# Mutating a nanobody against UPF0235 protein A11Q_525

The target is UPF0235 protein A11Q_525 from Pseudobdellovibrionaceae: MKLKVLIQPNAKKSEAIGLHDGAVKIKIKAPPVDGAANEALIAFISKTLSIPKKNVTILHGHTGRNKLLEIDYDANVDDVIRLLCQDR

The starting nanobody, numbered sequentially rather than by an antibody scheme, is: QVQLVESGGGLVQPGGSLRLSCAASGFTISTAVMGWYRQAPGKQRELVARFTDNGDITYADSVKGRFTISGDNAKNTVYLQMNSLKPEDTAVYYCNAAAPVPGRPSRRRLYWGQGTQVTVSS

Backbone model:
């Protein structure tokens, strides 16, 4: 499945905080450097969905805050958003 | 085929207790992420409680200290003990499972139960 995300680096903890304009807004506990934020994003998705990190791929937006993810997970996007956003 | 069957809902007065059950078939609950969600009329479905196959547990802030999720692997059943019930807890409660896909054990598939109504009213 494909998921649009908007990341906010420099957070105290990683958490999904809601949907904004078709993208899941995610705070990331990492500095705003591309490698660190991307690794923290992959780790957050992997942990929250209980899937291996290899099942989470950044397709687009490696250097930007708007990213498109490919997630190897058999669910519709609305259910995945529900799973990600339960930690308010 | 995978099935999730909820039971134990009903009408209860404020301050009362209920225990919901979710009987699972077609997979083993110890291999899955199991959870309870609820949906009140006119609202989105929201997480209540969830536990992973590695034992991590998450509760919604609104139910912490009042609700307890647990599992019985021998009965392949997940429970939600609901104490100190409030009118705000009125909703349809859904069992949810993210179970391993046969032939692709690192991939998960989501399943939902039919829901059980909980009504908290005087």
């Amino acid at each position: 499945m494909k998921l649009k995300v908007l990341i906010q680096p420099n957070a105290k903890k990683s958490e999904a905080i809601g949907l904004h304009d078709g993208a899941v807004k995610i705070k990331i506990k990492a500095p705003p450097v591309d490698g660190a934020a991307n690794e923290a994003l992959i780790a957050f998705i992997s942990k929250t969905l209980s899937i291996p990190k290899k099942n989470v791929t950044i397709l687009h937006g490696h250097t930007g805050r708007n990213k498109l993810l490919e997630i190897d997970y058999d669910a519709n996007v609305d259910d995945v958003i529900r799973l990600l956003c339960q930690d308010r | 085929q995978v099935q999730l069957v909820e039971s134990g809902g009903g009408l209860v007065q404020p301050g009362g207790s209920l225990r919901l059950s979710c009987a699972a078939s077609g997979f083993t609950i110890s291999t899955a992420v199991m959870g309870w969600y609820r949906q009140a009329p006119g609202k989105q479905r929201e997480l209540v409680a969830r536990f992973t196959d590695n034992g991590d547990i998450t509760y919604a802030d609104s139910v912490k200290g009042r609700f307890t999720i647990s599992g019985d692997n021998a009965k392949n059943t997940v429970y939600l003990q609901m104490n100190s019930l409030k009118p705000e807890d009125t909703a349809v409660y859904y069992c949810n499972a993210a179970a391993p896909v046969p032939g692709r054990p690192s991939r998960r598939r989501l399943y939902w139960g039919q829901g059980t109504q909980v009504t908290v009213s005087s």

All structures and binding outcomes here come from computation, not measurement.

## 1. What does T58A do in CDR2?

It is predicted to destabilize the complex, and the mutant finds no reliable binding position. The nanobody's Thr58 has no steady contact with the target, so contacts do not explain the loss.

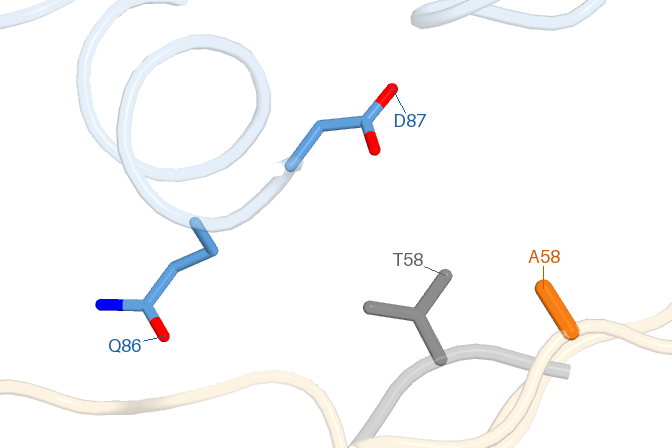
T58A near the target's Gln86 and Asp87, with the old side chain gray, the new one orange and target residues blue. Here and below, any dashes link polar atoms that lie close in one sampled model; the text counts only contacts that most of the models share.

## 2. How does L110R fare in CDR3?

Predicted affinity decreases. The nanobody's Leu110 rests against the target's Tyr73, Ala75, Asp79 and Leu83, and forms a backbone-to-backbone hydrogen bond with Asp74. With arginine, the model cannot place the nanobody confidently. A long, charged side chain probably suits this largely nonpolar patch poorly.

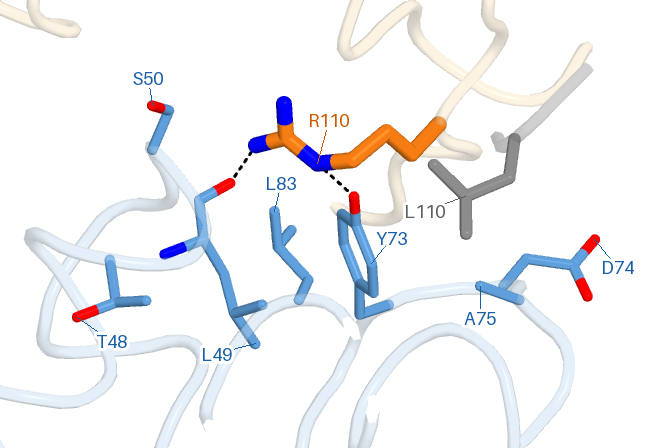
L110R beside the target's Tyr73, Asp74, Ala75 and Leu83.

## 3. What follows from R108Y in CDR3?

The modelled interaction gets weaker, leaving no dependable arrangement. The nanobody's Arg108 hydrogen-bonds to the backbone of the target's Ser50, lies against Ile51 and Tyr73, and pairs backbones with Asp74. A rigid tyrosine ring probably cannot copy arginine's combination of a flexible stem and a hydrogen-donating tip.

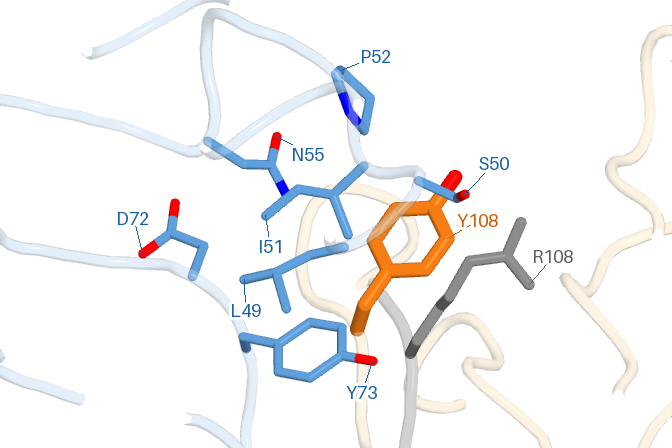
R108Y near the target's Ser50, Ile51 and Tyr73.

## 4. What happens with S106G in CDR3?

Predicted affinity increases, and this mutant becomes the current lead. Gly106 gives up serine's contact with the target's Pro52 but keeps the backbone hydrogen bond to Asn55. Elsewhere, the nanobody's Pro105 gains a backbone hydrogen bond to that asparagine, its Ala98 meets the target's Tyr73, and its framework Tyr37 hydrogen-bonds to the target's Gln86. Glycine's freedom may let the loop settle more closely.

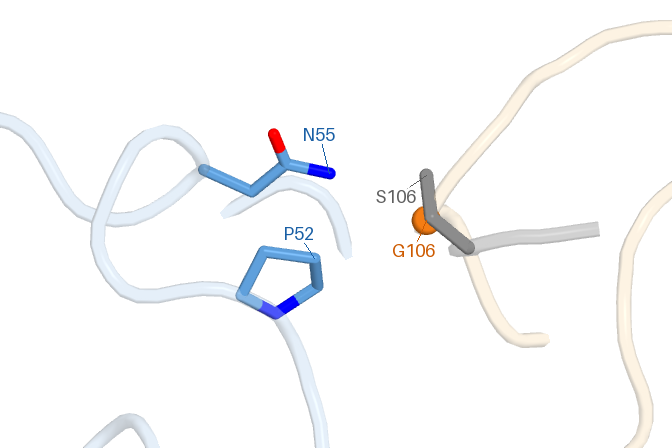
S106G beside the target's Pro52 and Asn55.

## 5. How does R50N/G106N/R107K/L110W turn out?

The combination is predicted to be highly damaging, and no convincing complex forms. In the current lead, CDR2's Arg50 hydrogen-bonds to the backbone of the target's Thr48. In CDR3, Gly106 bonds to the target's Asn55, Arg107 forms salt bridges with the target's Asp72 and Asp74, and Leu110 covers the patch around the target's Leu83. Bulky tryptophan may crowd that patch, but no single mutation can be blamed.

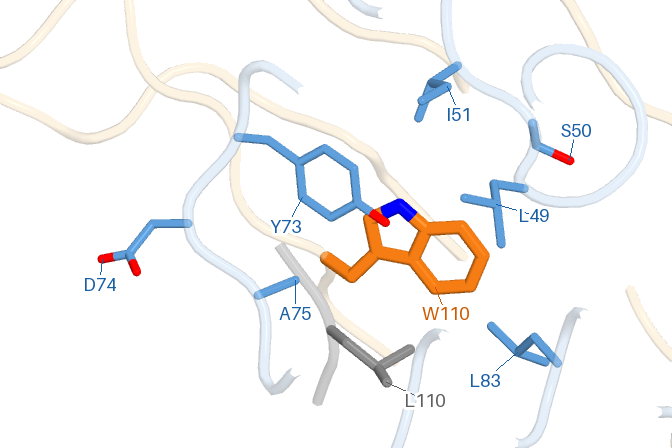
L110W, one mutation of this set, near the target's Asp74, Ala75 and Leu83.

## 6. What is the effect of D53Y in CDR2?

Predicted affinity is much lower. The nanobody's Asp53 makes no lasting target contact, yet with tyrosine the binding position becomes uncertain. A large ring might crowd the loop, though the contacts offer no explanation.

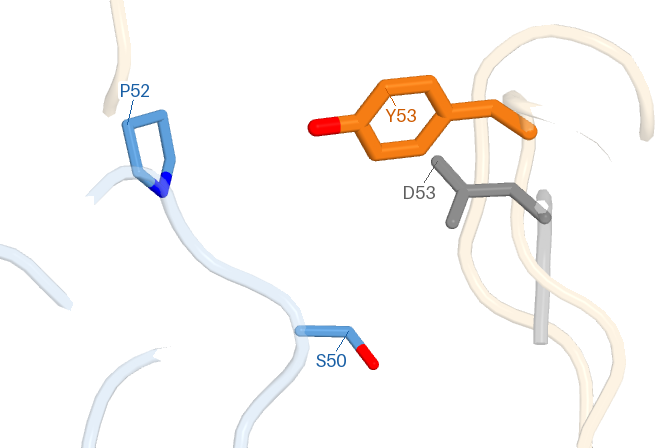
D53Y near the target's Ser50 and Pro52.

## 7. Where does R107S in CDR3 leave the design?

It is predicted to stabilize the complex and joins S106G in the current lead. Ser107 still touches the target's Asp72, but arginine's salt bridges to Asp72 and Asp74 are gone. Meanwhile, the nanobody's Arg50 trades its bond to the target's Thr48 backbone for a salt bridge with Asp87. Exposed salt bridges often contribute little because water competes for the charges, and a smaller residue may ease the loop's fit.

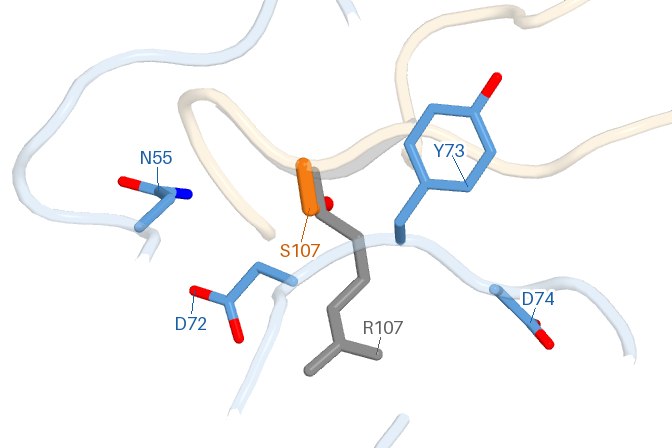
R107S beside the target's Asp72 and Asp74.

## 8. What comes of T58I in CDR2?

It is predicted to be tolerated, with about the same result, so the current lead stays. Thr58 only grazes the target's Asp87, and Ile58 holds no steady contact. The nanobody's Arg50 loses its salt bridge to Asp87 and leans on the target's Gln86. Its Asp53 and Leu110 pick up contacts with the target's Ser50 and Tyr73, respectively. These shifts seem to cancel out.

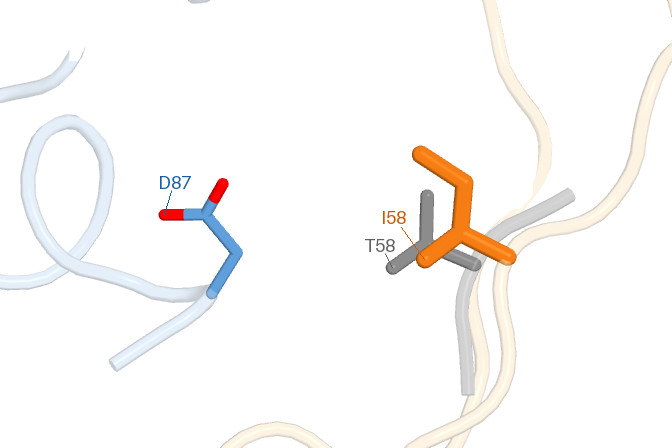
T58I near the target's Asp87.

## 9. How does the complex respond to A98V in CDR3?

The modelled interaction gets much weaker. Val98 keeps alanine's contact with the target's Tyr73 and adds Ser50, which the nanobody's Val33 now touches too. The nanobody's Ser107 switches from resting on the target's Asp72 to hydrogen-bonding with it. However, the nanobody's Arg45 leaves the target's Arg82, and its Pro105 loses the bond to the target's Asn55. The branched side chain may act as a wedge, adding local contact while displacing other parts of the interface.

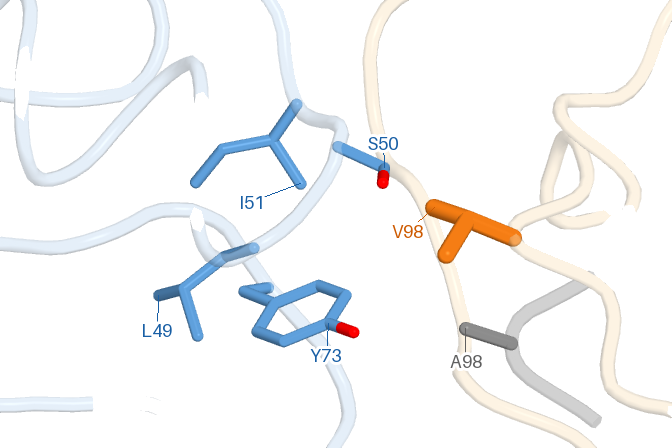
A98V beside the target's Ser50 and Tyr73.

## 10. What does T52A/D53S/N54E/S107R do?

This set is predicted to destabilize the complex severely, with no trustworthy placement. In CDR2, Thr52 just brushes the target's Ser50, while Asp53 and Asn54 have no steady partners. In CDR3, Ser107 touches the target's Asp72. Restoring Arg107 alone would recreate the previous lead, which does dock in the model, so the CDR2 mutations probably contribute, though their effects cannot be separated.

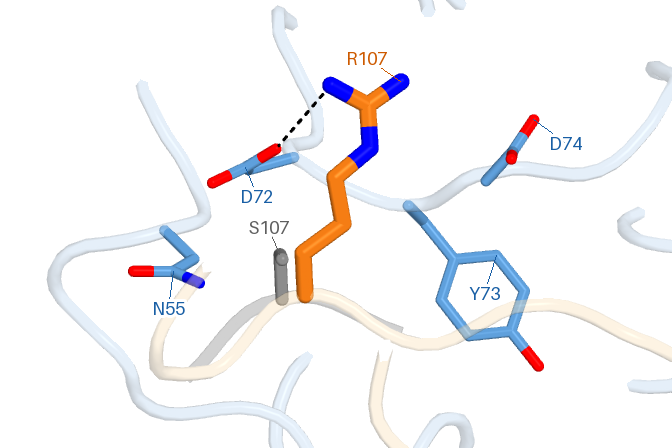
S107R, one mutation of this set, near the target's Asp72 and Asp74.

## 11. How does R108Y behave alongside Gly106 and Ser107?

Predicted affinity decreases sharply. Here the nanobody's Arg108 keeps its contacts with the target's Ser50, Ile51 and Tyr73, and pairs backbones with both Asp72 and Asp74. Tyrosine again yields no reliable complex. The same direction in both backgrounds suggests that this site depends on arginine's shape and hydrogen bonding.

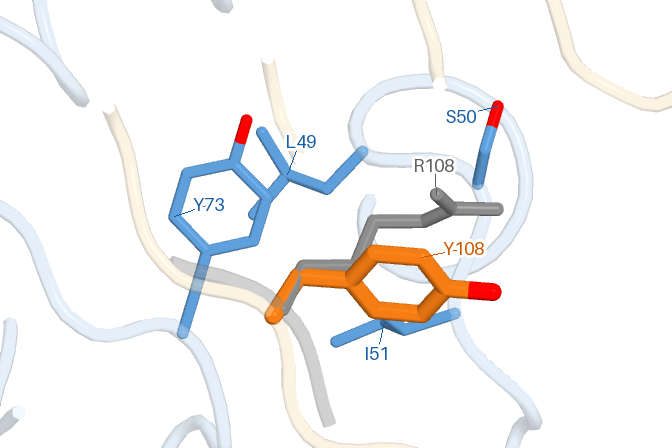
R108Y laid onto the earlier design's pose, near the target's Ser50, Ile51 and Tyr73.

## 12. What happens with L110T in CDR3?

The mutation is predicted to be very damaging, and the nanobody has no well-defined position. Its Leu110 lies against the target's Ala75, Asp79 and Leu83. Threonine could in principle keep the backbone bond to the target's Asp74, but it is shorter and more polar, and probably covers the patch poorly.

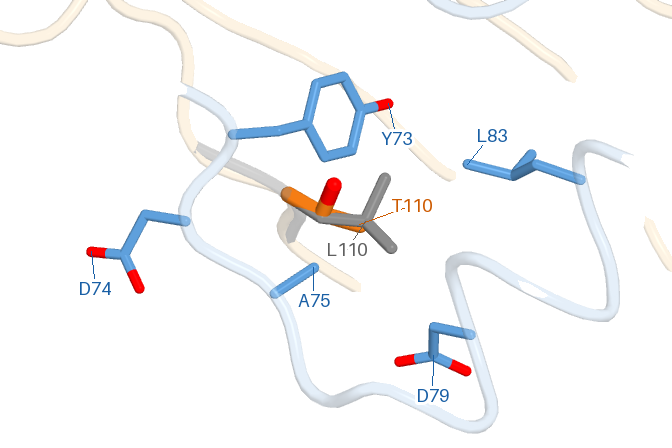
L110T laid onto the earlier design's pose, near the target's Ala75, Asp79 and Leu83.

## 13. How does R50W fare in CDR2?

Predicted affinity is far lower, and the model settles on no clear complex. In the current lead, Arg50 forms a salt bridge with the target's Asp87. Tryptophan cannot, but that bridge also disappears in mutant 8 without an overall penalty. The bulk of the ring is therefore a likelier cause than the missing charge.

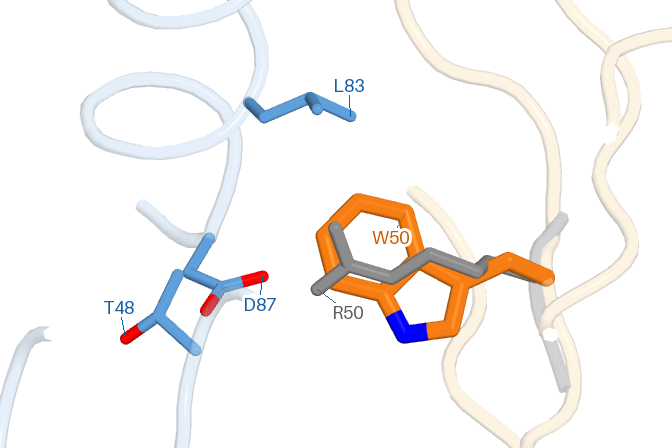
R50W laid onto the earlier design's pose, near the target's Thr48, Leu83 and Asp87.

## 14. What follows from L110P in CDR3?

The modelled interaction gets far weaker, without a credible binding arrangement. Proline lacks a backbone NH and restricts the chain, which may disrupt Leu110's backbone pairing with the target's Asp74. It also lacks leucine's reach toward the target's Ala75 and Leu83. Together with arginine and threonine, it suggests that both shape and nonpolar character matter here.

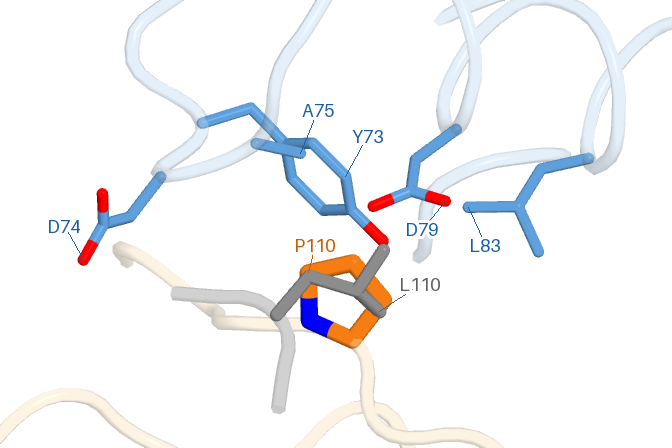
L110P near the target's Asp74, Ala75 and Leu83.

## 15. What is the effect of D53N/G55K/T58I/A98G?

The combination is predicted to be advantageous, and all four mutations enter the current lead. In CDR2, positions 53 and 55 have no steady target contact before or after, while Ile58 now rests on the target's Asp87, which threonine only grazed. In CDR3, Gly98 keeps just a faint contact with the target's Tyr73. The nanobody's Arg50 regains its bond to the target's Thr48 backbone, and its Ser107 leaves the target's Asp72.

More room at position 98 would fit the valine result, and a more positive CDR2 may suit the target's nearby Asp87. Still, no mutation can take the credit, and T58I alone was neutral.

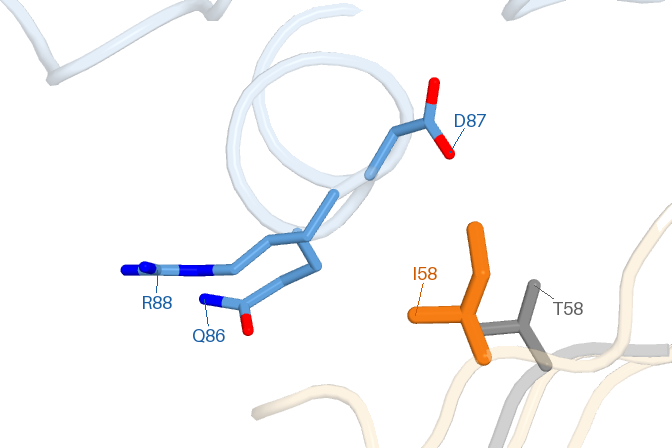
T58I, one mutation of this set, near the target's Gln86, Asp87 and Arg88.

## 16. What comes of R50N in CDR2?

Predicted affinity is essentially unchanged, and the current lead keeps arginine. Arg50's hydrogen bond to the target's Thr48 backbone gives way to one between Asn50 and the target's Gln86. One polar contact apparently substitutes for another, so positive charge seems dispensable in this background.

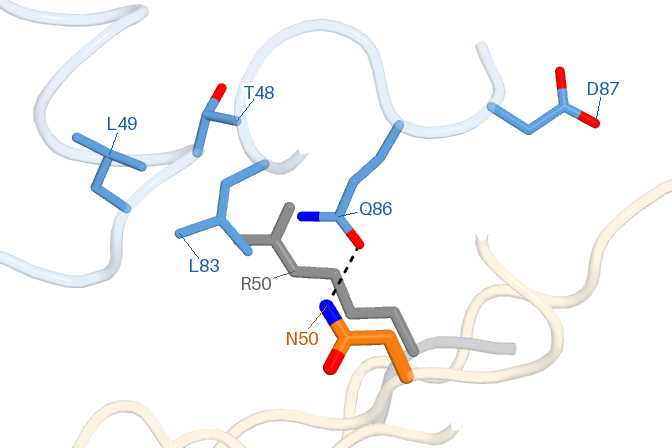
R50N near the target's Thr48 and Gln86.

## Which design comes out best?

Mutant 15, carrying D53N/G55K/T58I/A98G/S106G/R107S, has much higher predicted affinity than the start, although its modelled interface is only moderately confident.

Its sequence is: QVQLVESGGGLVQPGGSLRLSCAASGFTISTAVMGWYRQAPGKQRELVARFTNNKDIIYADSVKGRFTISGDNAKNTVYLQMNSLKPEDTAVYYCNAGAPVPGRPGSRRLYWGQGTQVTVSS

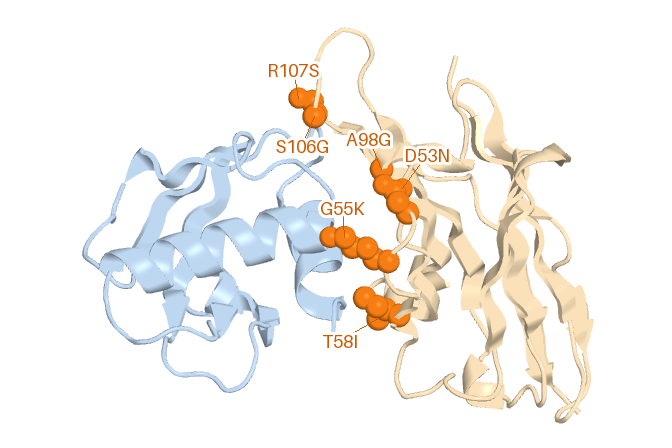
The final complex, with the target pale blue, the nanobody pale orange and side chains that differ from the start as orange spheres.

## What does this target want from a binder?

The predictions favor a CDR3 anchored by Arg108 and Leu110, both pairing backbones with the target's Asp74. Position 108 appears to need a long hydrogen-bond donor that reaches the target's Ser50 backbone while lying along Ile51 and Tyr73. Position 110 appears to need a leucine-sized nonpolar side chain against the target's Ala75, Asp79 and Leu83. Between them, the nanobody's Arg109 forms a salt bridge with Asp74, though it was never varied.

The framework, also unvaried, adds support: Tyr37, Arg45 and Trp112 meet the target's Arg82, Trp112 hydrogen-bonds to the target's Asp79, and Leu47 touches the target's Gln86.

Around these anchors, the predictions favor small residues at nanobody positions 98, 106 and 107, and a polar hydrogen-bonding residue at 50. Threonine and isoleucine both serve at 58. They disfavor aromatic rings at 50, 53 and 108, alanine at 58, valine at 98, and arginine, threonine or proline at 110.